The target was the 20 kDa chloroplastic chaperonin from Paramecium: MQQFKRLVPLMNRVLIKKLEVPTKTQSGILLNSGETKNPAGVVIEAGEGYYDHKGEFVKICVKVGDTVLLPDFGGQKVKVSGQELLIFRDTDLLGILSR

The starting design was a 90-residue helical minibinder: SSQEVIDRAEIERRMDELFDENFFIIVEDDLDEEEIDEILDEMMTRMEEILREFFPNGDQREEARRILEIFKRQMRRYRRRVRELRRRSS

Backbone model:
Amino acid sequence: MQQFKRLVPLMNRVLIKKLEVPTKTQSGILLNSGETKNPAGVVIEAGEGYYDHKGEFVKICVKVGDTVLLPDFGGQKVKVSGQELLIFRDTDLLGILSR
Amino acid sequence: SSQEVIDRAEIERRMDELFDENFFIIVEDDLDEEEIDEILDEMMTRMEEILREFFPNGDQREEARRILEIFKRQMRRYRRRVRELRRRSS
């Protein structure tokens, strides 16, 4: 696994730190109660967005510090400053849990 | 035909792989701008090669040029962001 000191994602990519504990939404719904699923993560770095096929700029839907709901699989593993992180597309995130 | 459908999906897959291979740049206090420019130039070269492979004839030249221009705008935005991060980290 390639190691970096800092990573700047492009376009619609986000750098995620996966959380190991259950996360509650603002509505109080408990989203993850087991060690076999880690559906939440924190956005560490985010791309600014991308130009769509019409040439219009689409802003990325998350920002640094957001807690997001992750799919059970996917994401590209990278190591940044000794920390294992994941790269996702913002469109692959299931939702924003908190800001 | 089904070959045309396969070619579009393959172009998209090749573009996604290019971005996945180069979605990260190491950013430190004393970033070497030449290394960053080399990475971005390589991505542009790879993108031009992909477009040339899938649009070898001139009959789709406007579509290929439009895709390339959008890609160039994205790369310029990325370069600007990296330079901003470098200045703030010093």
């Amino acid at each position: 696994m390639q190691q970096f000191k800092r990573l700047v994602p492009l376009m619609n990519r986000v750098l995620i730190k996966k959380l190991e504990v259950p996360t509650k939404t603002q509505s109080g719904i408990l989203l993850n109660s087991g060690e076999t699923k880690n559906p939440a993560g924190v956005v560490i770095e985010a791309g600014e967005g991308y130009y769509d096929h019409k040439g219009e700029f689409v802003k990325i839907c998350v920002k640094v510090g957001d807690t997001v709901l992750l799919p059970d699989f996917g994401g590209q593993k990278v190591k940044v400053s000794g920390q294992e992180l994941l790269i996702f597309r913002d469109t692959d995130l299931l939702g924003i849990l908190s800001r | 035909s089904s070959q045309e459908v396969i070619d579009r999906a393959e172009i998209e897959r090749r573009m996604d792989e290019l971005f996945d291979e180069n979605f990260f740049i190491i950013v430190e206090d004393d970033l070497d701008e030449e290394e960053i420019d080399e990475i971005l130039d390589e991505m542009m070269t790879r993108m031009e090669e992909i477009l040339r492979e899938f649009f070898p004839n001139g009959d789709q030249r406007e579509e290929a040029r439009r895709i390339l221009e959008i890609f160039k705008r994205q790369m310029r935005r990325y370069r600007r962001r990296v330079r901003e991060l470098r200045r703030r980290s010093s």

The site combined a largely hydrophobic loop, target L7 to M11, with strands carrying charged and aromatic side chains. The binder's first helix presented acids to target R13 and R89, while its third helix lay against the loop and target E48, Y51 and F57. All structures and outcomes here were computed, and none has been tested in the lab.

Each mutant was made from the best design so far, the incumbent, and compared with it. A substitution was carried forward only if it improved the prediction.

## Mutant 1: D20N

D20N, in helix 1, left predicted binding about the same. The aspartate's salt bridge to target R13 became a hydrogen bond from asparagine, so a neutral partner of similar shape apparently sufficed here.

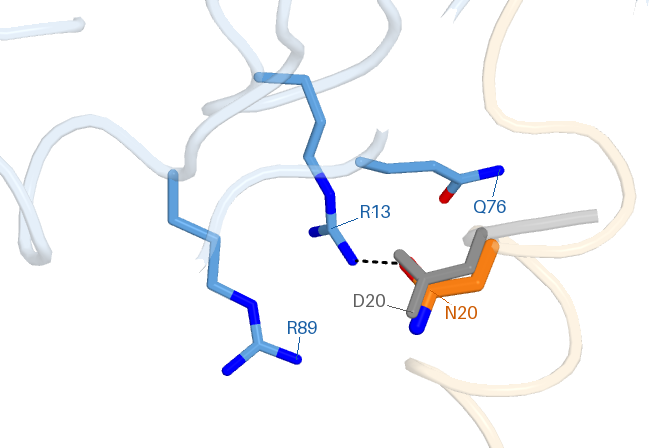
D20N near target R13, Q76 and R89, with the old side chain gray, the new one orange and target residues blue. The close-ups each come from a single predicted structure, whose polar contacts are dashed; a bond that most other predictions lack is treated as absent in the text.

## Mutant 2: N22S

With N22S, also in helix 1, predicted binding hardly moved. Asparagine had only grazed target L10, and serine made no lasting contact, so there was probably little to lose.

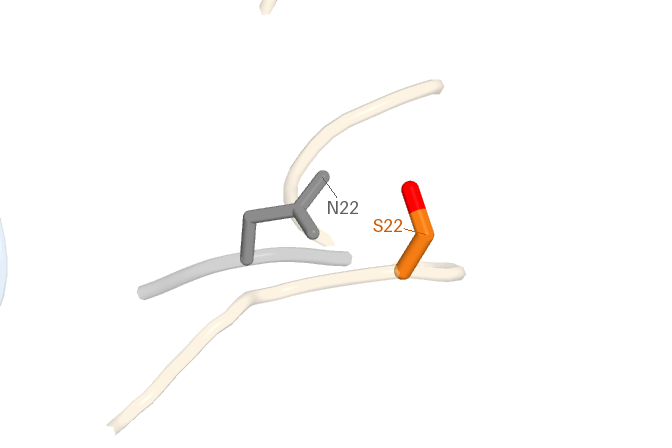
N22S, with the old binder overlaid on the new pose.

## Mutant 3: L85Y

L85Y, late in helix 3, made no real difference to predicted binding. Leucine had rested on target V8. Tyrosine kept that contact and added packing and hydrogen bonds with target R6 and E45, but the extra reach brought no net benefit.

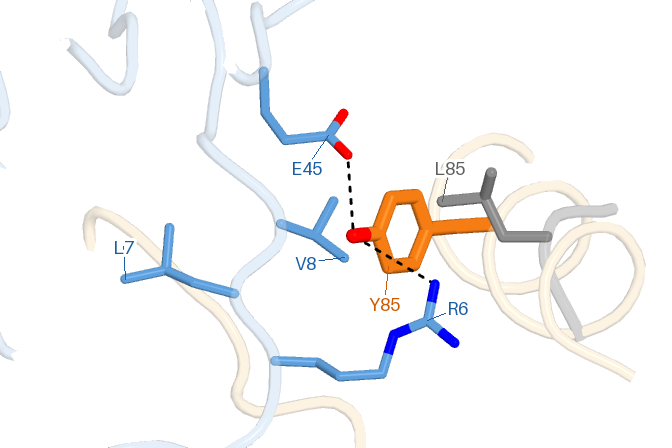
L85Y with target R6, L7, V8 and E45.

## Mutant 4: R73H

Predicted binding was weaker with R73H in helix 3. Arginine had lain against target Y51, a ring well suited to its long side chain. The mutant's pose was too uncertain to say what histidine did instead.

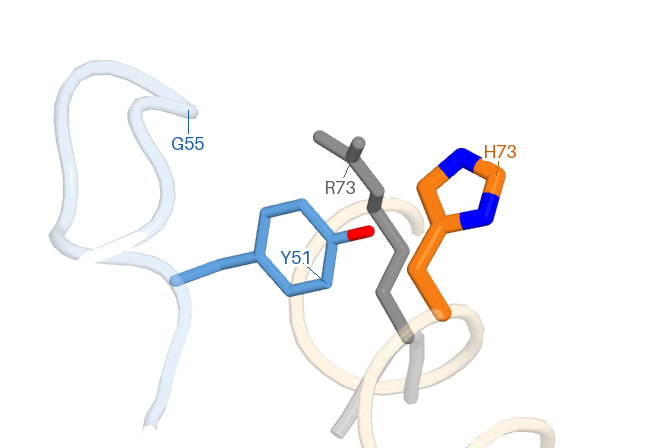
R73H beside target Y51 and G55.

## Mutant 5: Q74N

Q74N, in helix 3, strengthened predicted binding and became the incumbent. Glutamine had packed against target M11 and Y51 and hydrogen-bonded to the backbone of G49. Asparagine kept the packing, added target Y50 and bonded to the backbone of Y51 instead. An amide one carbon shorter may fit more snugly against this strand.

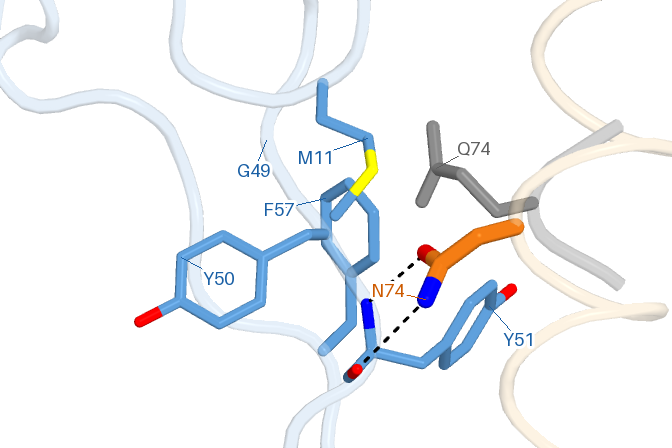
Q74N among target M11, G49, Y50, Y51 and F57.

## Mutant 6: L85V

L85V gave stronger predicted binding and was kept alongside Q74N. In the incumbent, leucine touched target R6 and V8, whereas valine touched only V8. Further along helix 3, binder R77 gained packing against target Y51, so the smaller side chain may have let the helix settle differently.

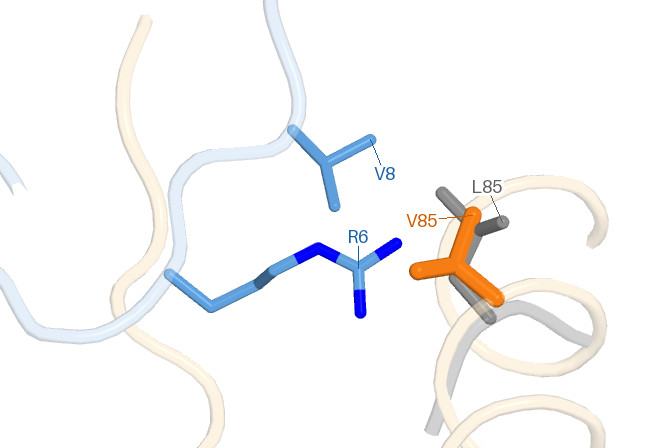
L85V next to target R6 and V8.

## Mutant 7: R66A

Predicted binding was far weaker after R66A in helix 3. Arginine had hydrogen-bonded to the backbone of target H53, while alanine had no stable contact. Binder R73 also lost its bond to the backbone of target G55. Whether these losses caused so large a drop was unclear.

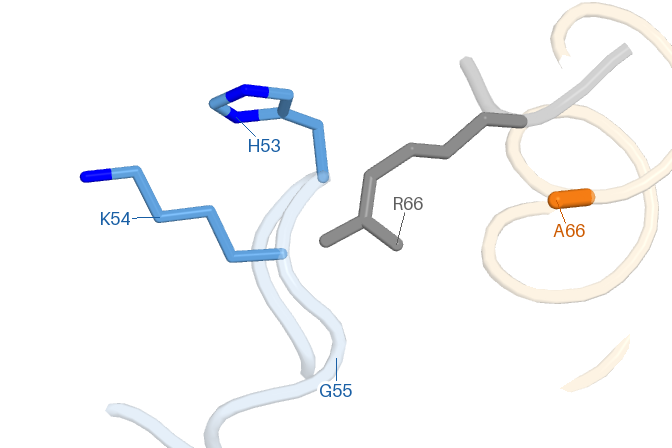
R66A near target H53, K54 and G55.

## Mutant 8: R77F

R77F, in helix 3, made predicted binding much weaker. Arginine had formed a salt bridge with target E48, hydrogen-bonded to Y51 and packed against Y51 and F57. Phenylalanine touched target E48 and F57 but could offer neither charge nor a hydrogen bond, probably a poor trade beside an acid.

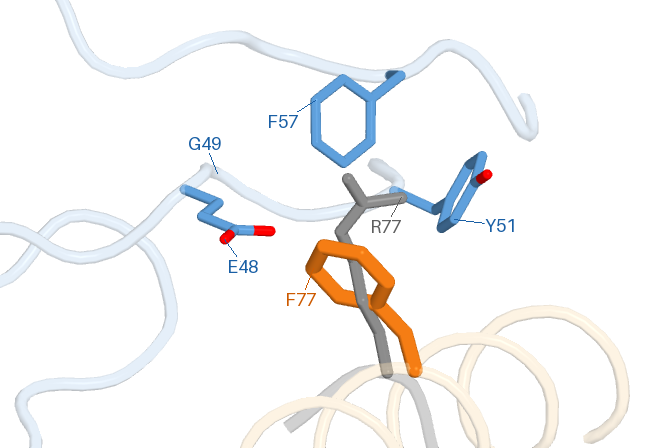
R77F with target E48, G49, Y51 and F57.

## Mutant 9: R77L

R77L weakened predicted binding. Of arginine's contacts, leucine retained only the packing against target F57. Together with the phenylalanine result, this suggested that hydrophobic contact alone could not replace the polar links to target E48 and Y51.

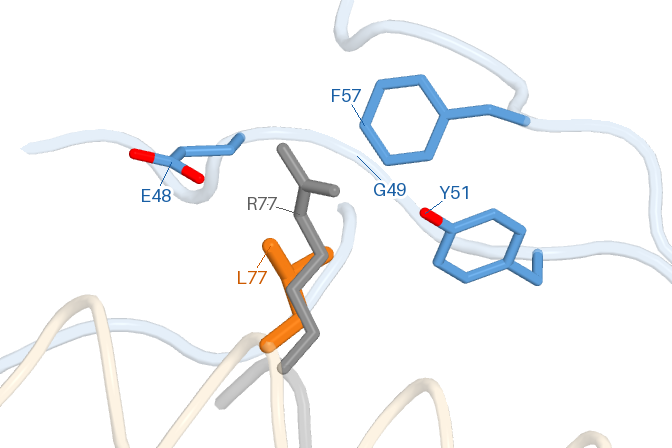
R77L beside target E48, G49, Y51 and F57.

## Mutant 10: F71Q

Predicted binding grew stronger with F71Q in helix 3, and the substitution joined the incumbent. Phenylalanine had made no consistent target contact, and glutamine only brushed target M11, so local contacts explained little. The effect may have been indirect: in helix 1, binder F23 gained a backbone hydrogen bond with target L10 and packing against R13 and I87, while binder F24 let go of target Q76 and I87.

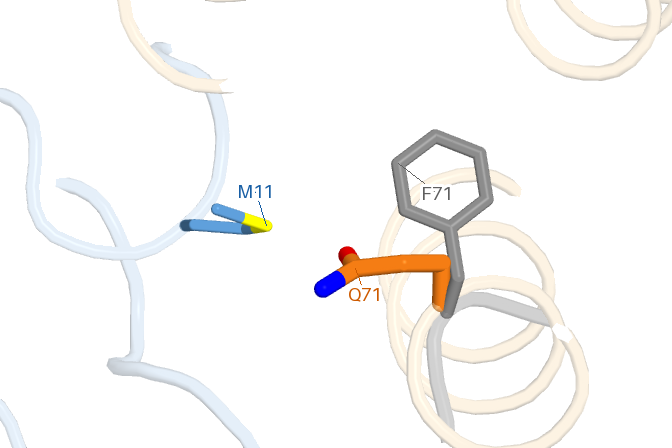
F71Q near target M11.

## Mutant 11: Y78E

Y78E, in helix 3, led to weaker predicted binding. Tyrosine had covered target V8, P9 and L10 and hydrogen-bonded to the backbone of V8. Glutamate shifted to target L10 and M11, bonding to the M11 backbone. A charged group was probably a poorer cover for this hydrophobic loop than a ring. Binder R77 also lost its hold on target Y51.

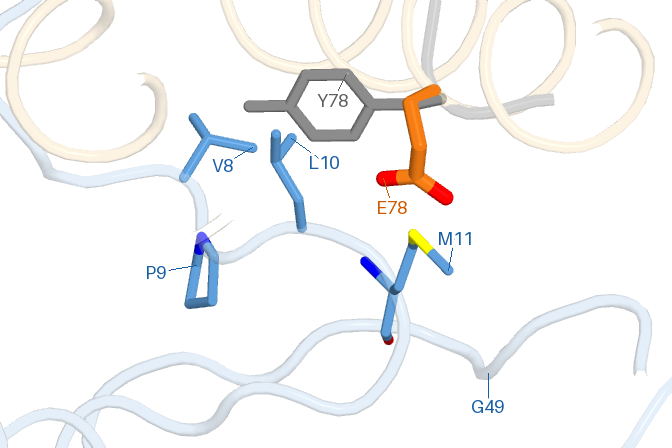
Y78E along target V8, P9, L10 and M11.

## Mutant 12: R66D

Predicted binding was essentially unchanged by R66D. Like alanine, aspartate gave up the hydrogen bond to target H53 and found no steady replacement. Losing that bond therefore could not by itself account for R66A, and the contacts did not explain why the two mutants differed so much.

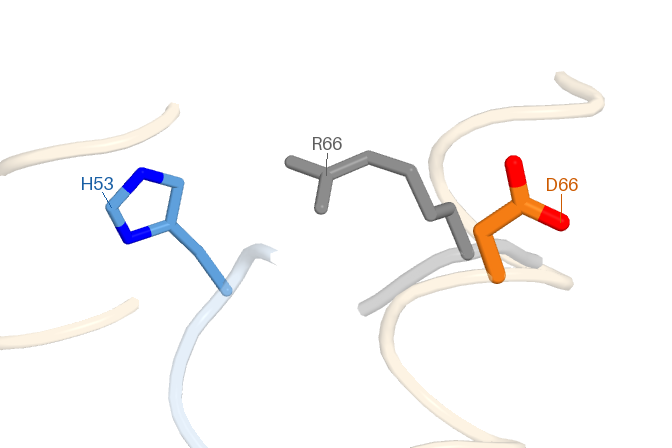
R66D near target H53.

## Mutant 13: V27I

V27I, in helix 1, left predicted binding level with the incumbent's. The backbone hydrogen bond to target R6 survived, while side-chain packing moved from target R6 to V8. These similar branched residues seemed to trade one contact for a comparable one.

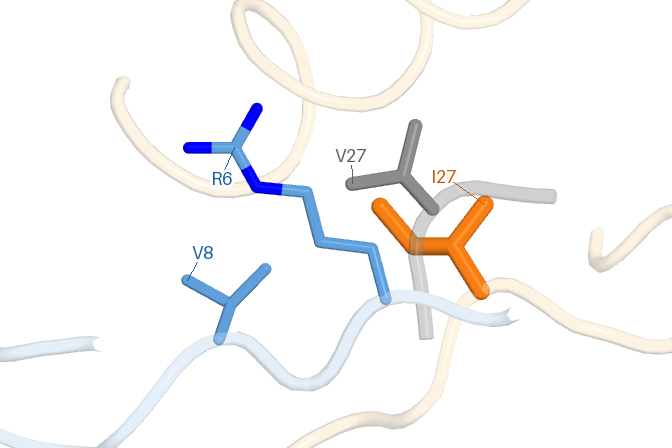
V27I beside target R6 and V8.

## Mutant 14: F23M

F23M, in helix 1, produced stronger predicted binding and was carried forward. Phenylalanine had packed against target R13, Q76 and I87, with a backbone hydrogen bond to L10. Methionine gave up that bond and target Q76, kept R13 and I87, and added packing against P9 and L10. Its flexible chain may follow the loop's surface better than a rigid ring. Binder R81 also gained contact with target V8.

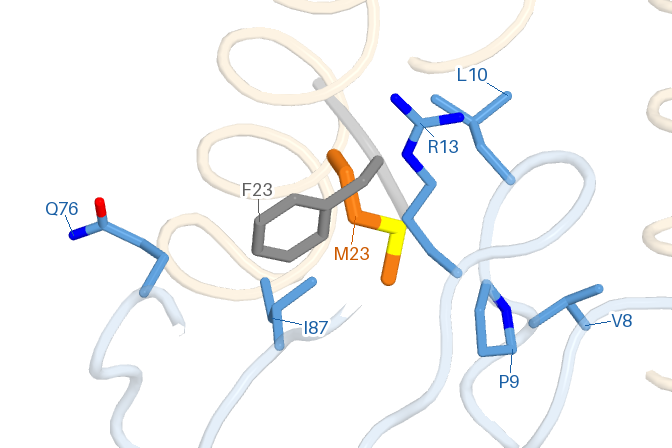
F23M among target P9, L10, R13, Q76 and I87.

## Mutant 15: F19L

Predicted binding weakened with F19L in helix 1. Phenylalanine had spanned target M11 and R13, whereas leucine touched L10 and M11. The loss of a flat ring against the target arginine may have mattered, even though the position stayed hydrophobic.

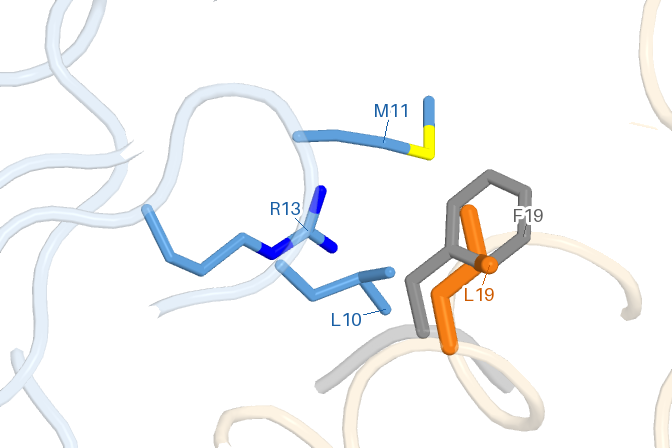
F19L with target L10, M11 and R13.

## Mutant 16: D20W

D20W left predicted binding far weaker. In this incumbent, aspartate formed salt bridges with target R13 and R89. Tryptophan abandoned them and lay against target Q76 and I87. Since asparagine had been tolerated in the starting design, the likely problem was added bulk and lost polar pairing, rather than lost charge alone.

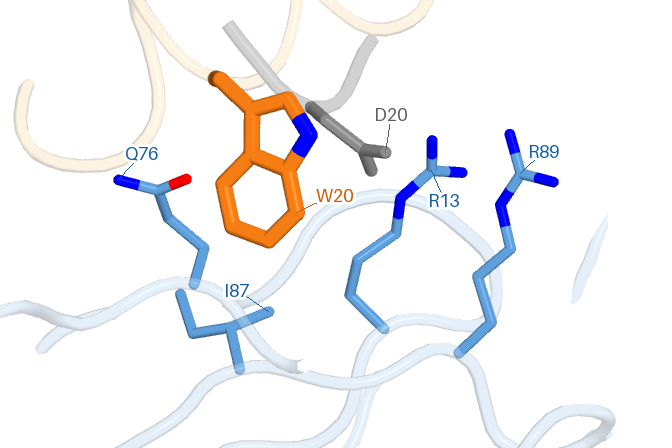
D20W among target R13, Q76, I87 and R89.

## Mutant 17: R73V

With R73V, predicted binding was weaker. Valine still touched target Y51 but lacked arginine's hydrogen bond to the backbone of G55, and binder R77 lost its bond to target Y51. As histidine had also fared worse, this position seemed to favor a long side chain with a polar tip.

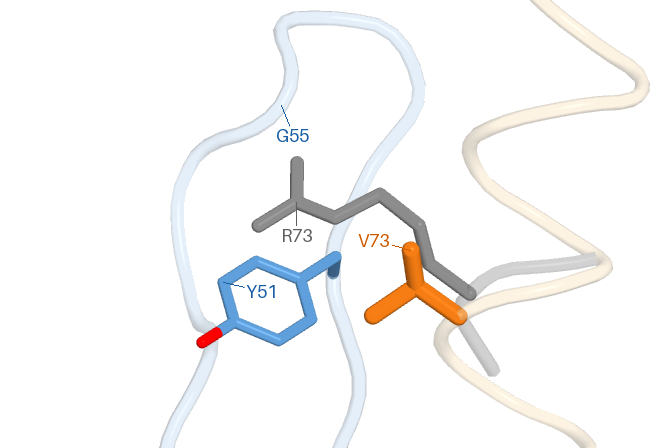
R73V next to target Y51 and G55.

## Mutant 18: L40G

L40G, in helix 2, sharply weakened predicted binding. Leucine had only skimmed target L10, and glycine made no persistent contact. Glycine tends to destabilize helices and leaves a gap where a side chain was, so the binder's own fold may have suffered. Consistent with a wider disturbance, binder F24, R77 and Y78 all lost interactions with the target.

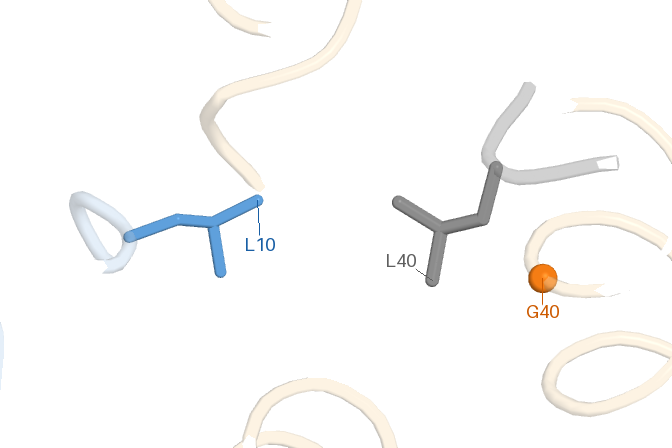
L40G near target L10.

## The final design

The best design was mutant 14, carrying F23M/F71Q/Q74N/L85V, with far stronger predicted binding than the start.

Its sequence was: SSQEVIDRAEIERRMDELFDENMFIIVEDDLDEEEIDEILDEMMTRMEEILREFFPNGDQREEARRILEIQKRNMRRYRRRVREVRRRSS

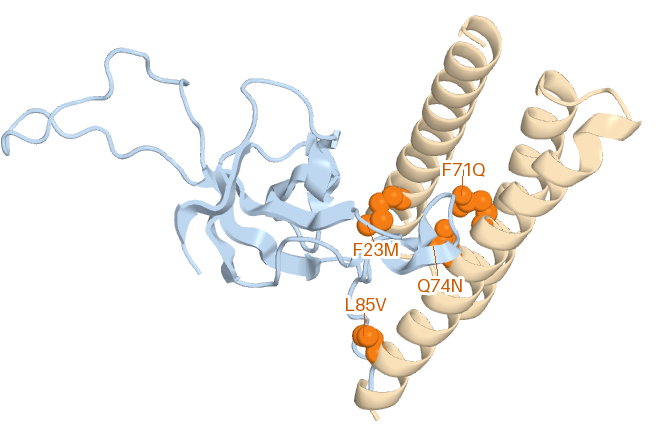
The final complex, with the target pale blue, the binder pale orange and side chains that differ from the start as orange spheres.

## What this target wants

The predictions favored hydrophobic cover for the target loop from V8 to M11, supplied by aromatic rings at binder positions 19 and 78, a flexible methionine at 23 and a compact valine at 85. Around that patch, they favored polar partners of the right length. These were a small acid or amide at binder position 20 for target R13, asparagine at 74 for the backbone of target Y51, and arginines at 73 and 77 to lie against that tyrosine while reaching target G55 and E48, respectively.

The changes to avoid, by these predictions, were hydrophobic replacements at binder position 77, shorter side chains at 73, a bulky ring at 20, an acid at 78 and loss of the ring at 19. Positions with little target contact mattered too: glutamine was preferred to phenylalanine at 71, while alanine at 66 and glycine at 40 were strongly disfavored.